The starting design is a nanobody that sits against a largely helical stretch at the C-terminal end of its target, a MIP18 family-like domain-containing protein from Secundilactobacillus. Nothing here has been tested at the bench: every structure and every effect on binding is a model's prediction.

Target sequence: MTDETLLKAIQDQLQTVYEPQLMVDVYNLGLIYDITVAAGHCYITMTLPSMGCGCVPQVTDNVQQVCNQVDGISQTTVAVVWQPAWTPAKMNRIARITMQTNRG

Starting nanobody: QVQLVESGGGLVQSGDSLRLSCTASGRSIRDLVMGWYRQAPGKRRELVADIEKDGDIDYADSVKGRFTISRDNTKDTVYLQMNSLKPEDTAVYYCNAFAYETIDTYWGKGTQVTVSS

Modelled complex:
């Protein structure tokens, strides 16, 4: 049985990683497609808004770092996928409101 | 390009109602998220309510049960019915529009709502 407490802690850490062009976290933007934990190893499947931003290494390194800080996680693998393509409709309410309050 | 014009603000007493309107021009609101934000002096702008293009609505906890947002796509207008007003509702109220496809944000100039005790 997957530990719901461990998953919640990973989700909270992902909310500290910002996508640099939108200045909203990767979790609320809907960029995280899957989180799987097995035997202390965290597997993140994620995307980014655009292949061309040059930010992929920075964002993925930050994701790995914050997930490794969770008690019970010894290592993290981050896989970036481009299908399905991210669209702004994947943002949740928090992301959209954050954009409105950050920008004005 | 979207231009938003608010109306309906004013000075009222605690317990009164007001209805705000926001009319858009430049494009149809059919494909926009429409919303109301407010800013009191010395405070950050905060969400009051928004309504998705499919009609899904979200309210700030402080206004639930008292305020109602609605949209009329045929008139390109969004409304905020504000009932049981309290002095803490005093703020400038801003109409907001968001376009998902372009990640564009549009703001009205705001309308003052003042609630005296």
């Amino acid at each position: 049985m997957t530990d719901e407490t461990l998953l919640k802690a990973i989700q909270d850490q992902l909310q500290t990683v910002y996508e640099p062009q939108l200045m909203v976290d990767v979790y609320n933007l809907g960029l995280i497609y899957d989180i799987t934990v097995a035997a202390g190893h965290c597997y993140i499947t994620m995307t980014l808004p655009s292949m061309g931003c040059g930010c992929v290494p920075q964002v993925t390194d930050n994701v790995q770092q914050v997930c490794n800080q969770v008690d019970g996680i010894s290592q993290t693998t981050v896989a970036v996928v481009w299908q399905p393509a991210w669209t702004p409709a994947k943002m949740n309410r928090i992301a959209r409101i954050t954009m409105q309050t950050n920008r004005g | 390009q979207v231009q938003l014009v608010e109306s309906g603000g004013g000075l009222v007493q605690s317990g009164d109602s007001l209805r705000l309107s926001c009319t858009a021009s430049g494009r149809s609101i059919r494909d926009l998220v429409m919303g109301w934000y407010r800013q009191a002096p010395g405070k950050r702008r905060e969400l009051v309510a928004d309504i998705e293009k499919d009609g899904d609505i979200d309210y700030a906890d402080s206004v639930k049960g008292r305020f109602t947002i609605s949209r009329d796509n045929t008139k390109d207008t969004v409304y905020l019915q504000m009932n049981s007003l309290k002095p803490e509702d005093t703020a400038v109220y801003y109409c907001n529009a968001f376009a998902y496809e372009t990640i564009d944000t549009y703001w009205g100039k705001g309308t003052q709502v003042t609630v005296s005790s």

Residues are numbered sequentially along each chain, not by an antibody scheme. The binder's CDR2 faces two target arginines, pairing Asp50 and Glu52 with Arg96 and Asp58 with Arg93. Its CDR3 residues Phe98, Tyr100 and Ile103 cover a mostly nonpolar patch that includes the target's Leu22, Pro88, Met91 and Met99. The binder's Asn96 and Thr105 hydrogen-bond to the target's Gln100, which framework residues Tyr37 and Trp107 flank. Each mutant is built on and compared with the baseline, the best design so far.

Does Asp58Ile/Tyr100Phe make a stronger binder, a weaker one, or no difference? No real difference is predicted. In CDR2, Ile58 gives up the salt bridge to the target's Arg93 but rests against it and Ile97, while the binder's Glu52 picks up a bridge to Arg93. In CDR3, Phe100 lacks the hydroxyl and loses the hydrogen bond to the target's Arg96. Gains and losses may cancel, and the baseline stays.

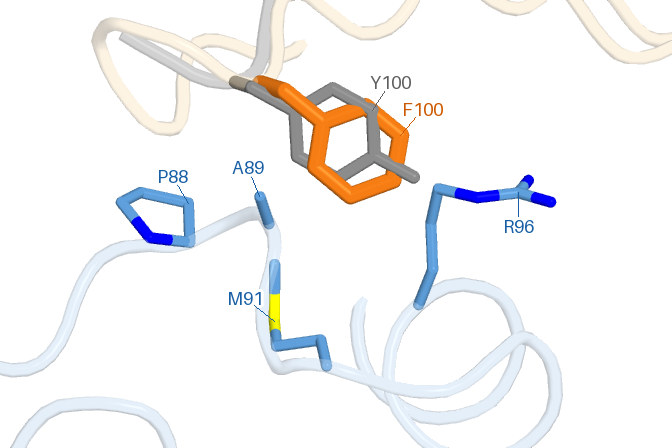
Tyr100Phe beside the target's Pro88, Ala89, Met91 and Arg96, with the old side chain gray, the new one orange and target residues blue. Only one of the repeated predictions is pictured each time, with dashes for its possible hydrogen bonds; the discussion ignores those that don't recur across predictions.

Would Asp58Glu disrupt binding to the target? No, predicted binding looks undisturbed. The longer acid still lies against the target's Arg93 but no longer forms a salt bridge, and the binder's Asp56 gains a backbone hydrogen bond with that arginine. The bridge from position 58 seems dispensable. The baseline is unchanged.

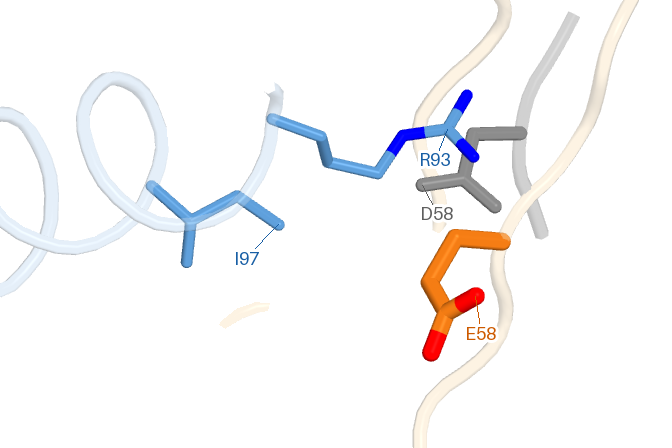
Asp58Glu with the target's Arg93 and Ile97.

Is Asp50Ala/Ile103Trp harmful or helpful to the complex? Very harmful, by prediction, and the model cannot place the mutant with confidence. Alanine removes a CDR2 salt bridge to the target's Arg96, while tryptophan puts a large ring where CDR3's isoleucine fits against the target's Leu22, Pro88 and Met99. Either could be responsible, and neither is kept.

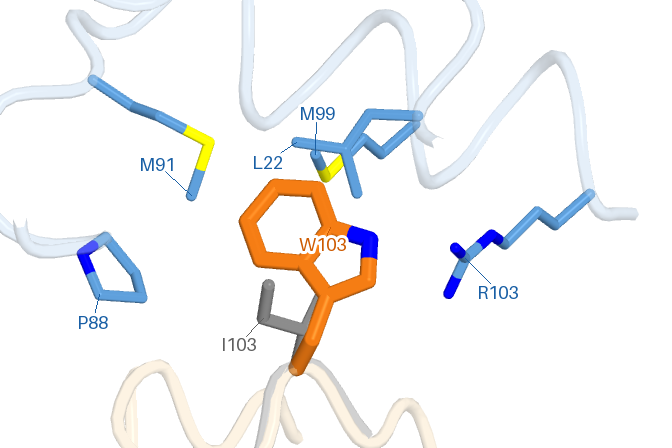
Ile103Trp laid onto the earlier design's pose, among the target's Leu22, Pro88, Met91, Met99 and Arg103.

How does Val33Leu/Tyr59Val rate as a modification? Most likely very harmful, with no dependable pose. Val33 in CDR1 touches the target's Arg96, and leucine may crowd it. Tyr59 in CDR2 has no steady target contact, so any cost there would probably come through the nanobody's own structure. The pair is dropped.

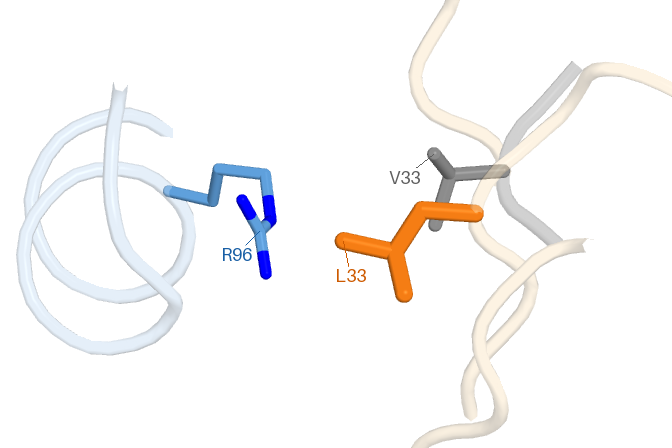
Val33Leu next to the target's Arg96.

Should Asp58Asn/Asp104Ser be considered a gain-of-binding mutant? Yes, it is predicted to gain binding. Asn58 stays against the target's Arg93 without the salt bridge, and position 104 in CDR3 makes no steady target contact before or after. Two negative charges disappear, but the contacts do not explain the gain, and neither change can be credited alone. Both enter the baseline.

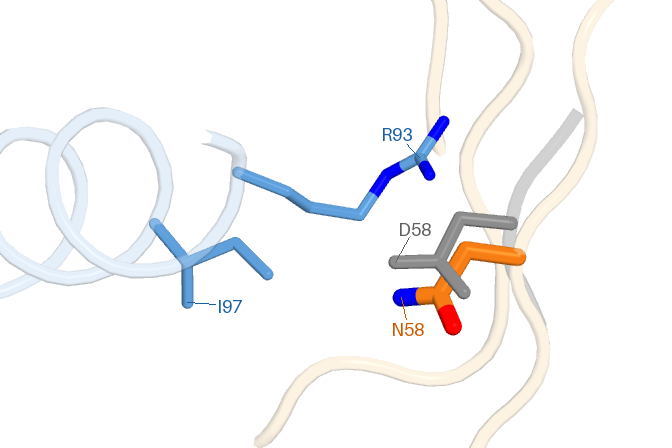
Asp58Asn with the target's Arg93 and Ile97.

What is the likely effect of Asp50Glu? Likely a large loss in binding, with no convincing complex. In the current baseline, the binder's Asp50 bridges both Arg93 and Arg96 of the target. Glutamate keeps the charge and adds just one methylene, which suggests that this site depends on reach and fit as well as charge. Asp50 stays.

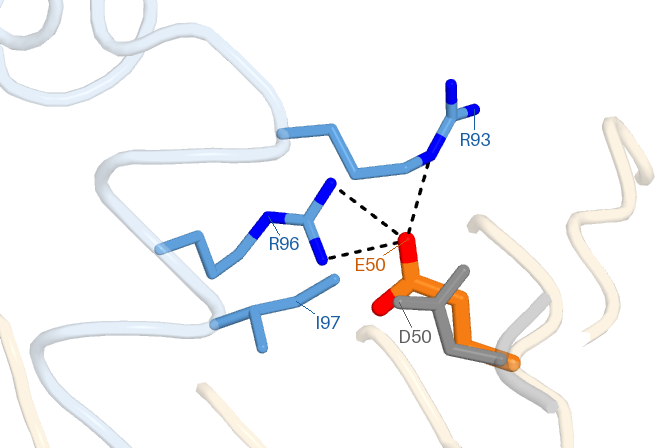
Asp50Glu facing the target's Arg93, Arg96 and Ile97.

Where does Asp50Ser/Asn58Tyr belong: stronger, weaker or unchanged? Much weaker, the model predicts, and its position on the target becomes uncertain. Serine cannot replace Asp50's salt bridges, and tyrosine adds bulk where Asn58 meets the target's Arg93. The effects cannot be separated, though the result fits a need for aspartate at 50. Neither change is retained.

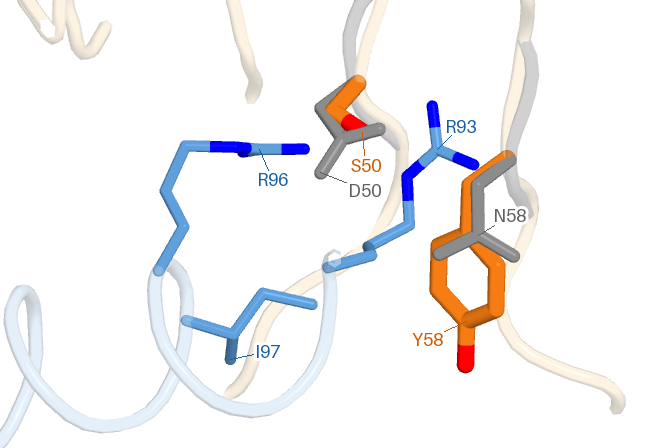
Asp50Ser/Asn58Tyr laid onto the earlier design's pose, near the target's Arg93, Arg96 and Ile97.

Would Thr105Gln disrupt binding? Yes, predicted binding weakens, though the complex holds together. Threonine in CDR3 hydrogen-bonds to the target's Gln100. The longer glutamine still touches that residue but bonds to the backbone of the target's Met99 instead, while the binder's Tyr37 gains a bond to Gln100. These replacements apparently do not match the short hydroxyl's contribution, so Thr105 remains.

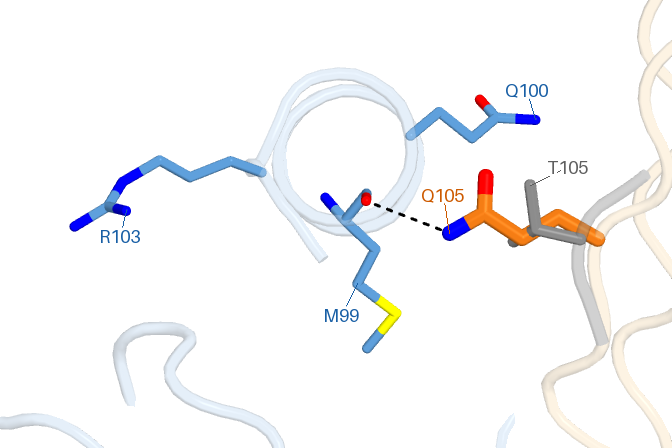
Thr105Gln beside the target's Met99, Gln100 and Arg103.

Does Phe98Tyr/Thr105Trp help or harm the complex? It is predicted to do severe harm, leaving no reliable docked arrangement. Phe98 nestles against the target's Met91, Arg96 and Met99, where an added hydroxyl may be hard to accommodate. Tryptophan at 105 removes the hydroxyl that bonds to the target's Gln100 and adds considerable bulk. Blame cannot be divided, and both are discarded.

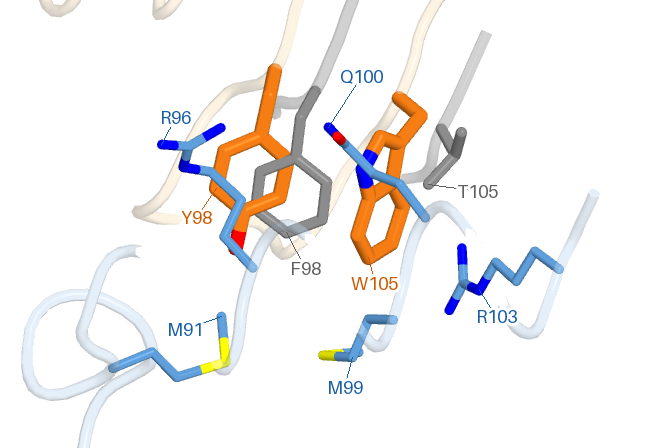
Phe98Tyr/Thr105Trp with the target's Met91, Arg96, Met99, Gln100 and Arg103.

What rating does Glu52Asp/Phe98Leu earn? Very harmful, most likely, as the model finds no pose it trusts. Both side chains shrink. Aspartate may fall short of the target's Arg96, which Glu52 reaches from CDR2, and leucine may leave a gap where the Phe98 ring meets the target's methionines. The baseline stands.

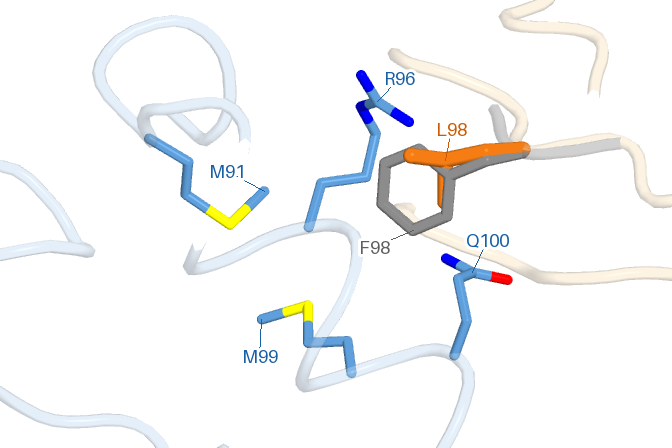
Phe98Leu laid onto the earlier design's pose, by the target's Met91, Arg96, Met99 and Gln100.

Does Tyr100Arg count as a gain of binding? No, it is predicted to be neutral. The tyrosine lies against the target's Pro88, Met91 and Arg96 and hydrogen-bonds to the last. Arginine trades this for a bond to the Met91 backbone and brings a like charge close to Arg96. That so different a residue is tolerated suggests the ring contributes little overall. The change is not adopted.

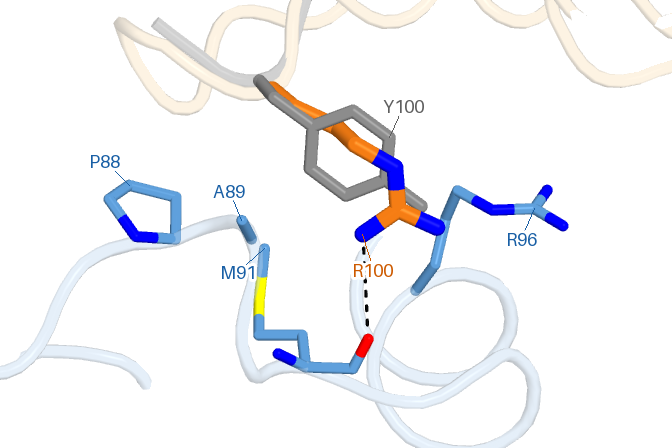
Tyr100Arg near the target's Pro88, Ala89, Met91 and Arg96.

What is Tyr100Val likely to do? Likely a gain in binding. Valine keeps only the contact with the target's Pro88. Elsewhere, the binder's Glu52 settles against the target's Arg93 and its Asn96 against Gln100, while Val33 and Asp50 lose their contacts with the target's Arg96. A compact side chain may let the surfaces seat better than tyrosine or arginine does, despite touching less itself. Val100 joins the baseline.

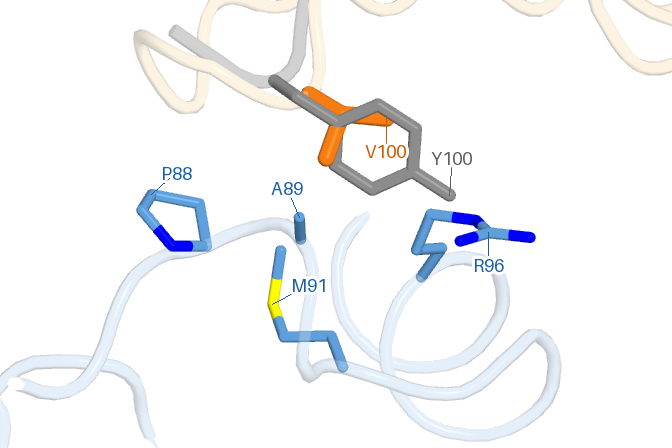
Tyr100Val near the target's Pro88, Ala89, Met91 and Arg96.

Is Asp56Tyr/Ile103Tyr a stronger binder, a weaker one, or the same? Far weaker by prediction, with no well-defined complex. Asp56 in CDR2 now holds the target's Arg93 through a salt bridge and a backbone hydrogen bond, and tyrosine removes the charge. At 103, an aromatic ring again may be too large for the target's nonpolar patch, though neither ring has been tried alone. Both changes are left behind.

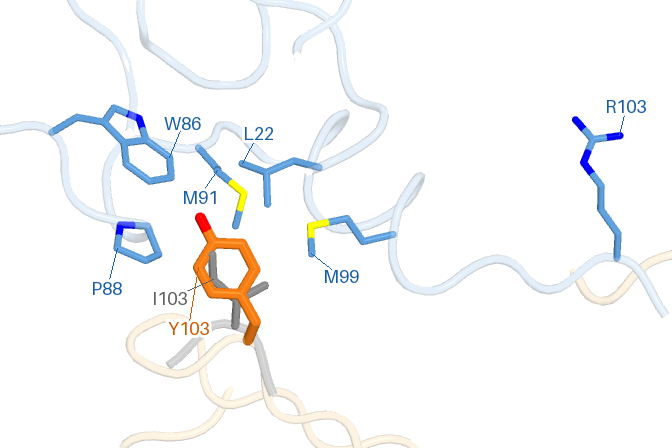
Ile103Tyr among the target's Leu22, Trp86, Pro88, Met91, Met99 and Arg103.

Would Glu52Arg/Val100Ala upset binding? Yes, it is predicted to be badly disrupted, and no pose is credible. Glu52 now bridges the target's Arg93 and Arg96, so reversing its charge should turn attraction into repulsion. That is the more obvious suspect, but alanine may also weaken the contact with the target's Pro88. Neither is carried forward.

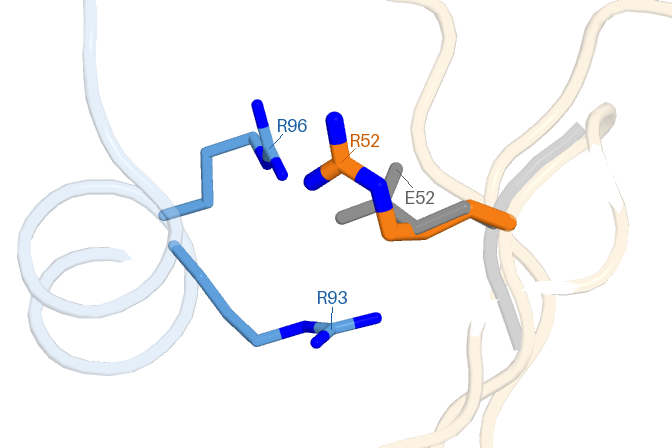
Glu52Arg laid onto the earlier design's pose, opposite the target's Arg93 and Arg96.

Is Ile57Leu/Ile103Leu harmful or helpful? Helpful, the model predicts. Position 57 in CDR2 only grazes the target's Arg93 either way. Leu103 keeps the contacts with the target's Leu22, Pro88 and Met99, adds Met91, and makes a backbone hydrogen bond with the target's Arg103, which the binder's Thr105 now also engages. Leucine's different branching may suit the patch, although no mutant isolates it. Both changes enter the baseline.

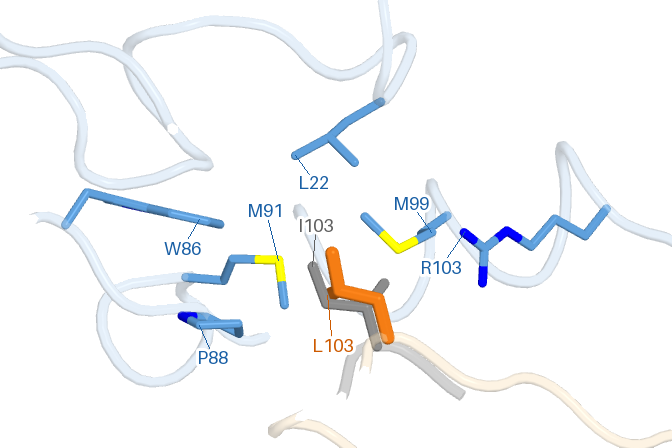
Ile103Leu among the target's Leu22, Trp86, Pro88, Met91, Met99 and Arg103.

How should Asn96Tyr be rated? Most likely very harmful, with the binder no longer confidently placed. The binder's Asn96 in CDR3 both touches and hydrogen-bonds to the target's Gln100. A large ring probably cannot reproduce the amide's bond in a space shared with the binder's Tyr37, Thr105 and Trp107. Asn96 stays.

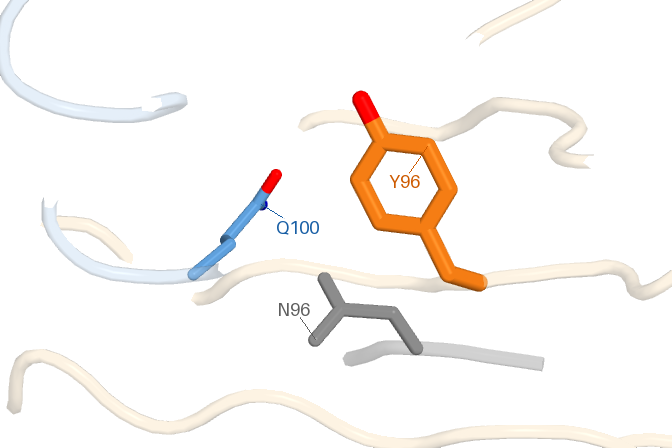
Asn96Tyr next to the target's Gln100.

The best design overall carries Ile57Leu/Asp58Asn/Tyr100Val/Ile103Leu/Asp104Ser. It is predicted to bind far better than the start, and its interface is modelled with confidence.

Final nanobody: QVQLVESGGGLVQSGDSLRLSCTASGRSIRDLVMGWYRQAPGKRRELVADIEKDGDLNYADSVKGRFTISRDNTKDTVYLQMNSLKPEDTAVYYCNAFAVETLSTYWGKGTQVTVSS

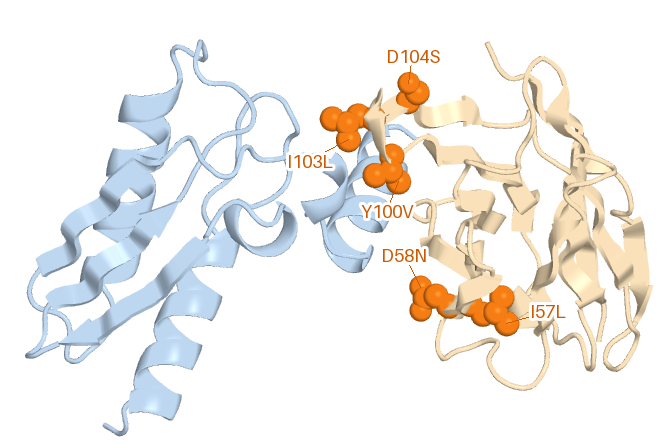
The whole final complex, with the target pale blue, the binder pale orange and the side chains that differ from the start shown as orange spheres.

The predictions favor a binder that meets the target's Arg93 and Arg96 with well-placed acids: Asp50, Glu52 and Asp56. Position 58 needs no charge, and asparagine serves there. Over the target's Leu22, Pro88, Met91 and Met99, they favor nonpolar side chains, with Phe98 as the ring, a compact Val100 and an aliphatic Leu103. Around the target's Gln100 they favor small hydrogen-bonding residues, Asn96 and Thr105, flanked by framework Tyr37 and Trp107, with Leu47 against the target's Ile97.

The clearest things to avoid, each predicted to hurt on its own, are a longer acid at 50, glutamine at 105 and tyrosine at 96. Aromatic rings at 103, replacements for Phe98, and the loss, shortening or reversal of the acids at 50, 52 and 56 also look unfavorable, though that evidence comes only from paired changes.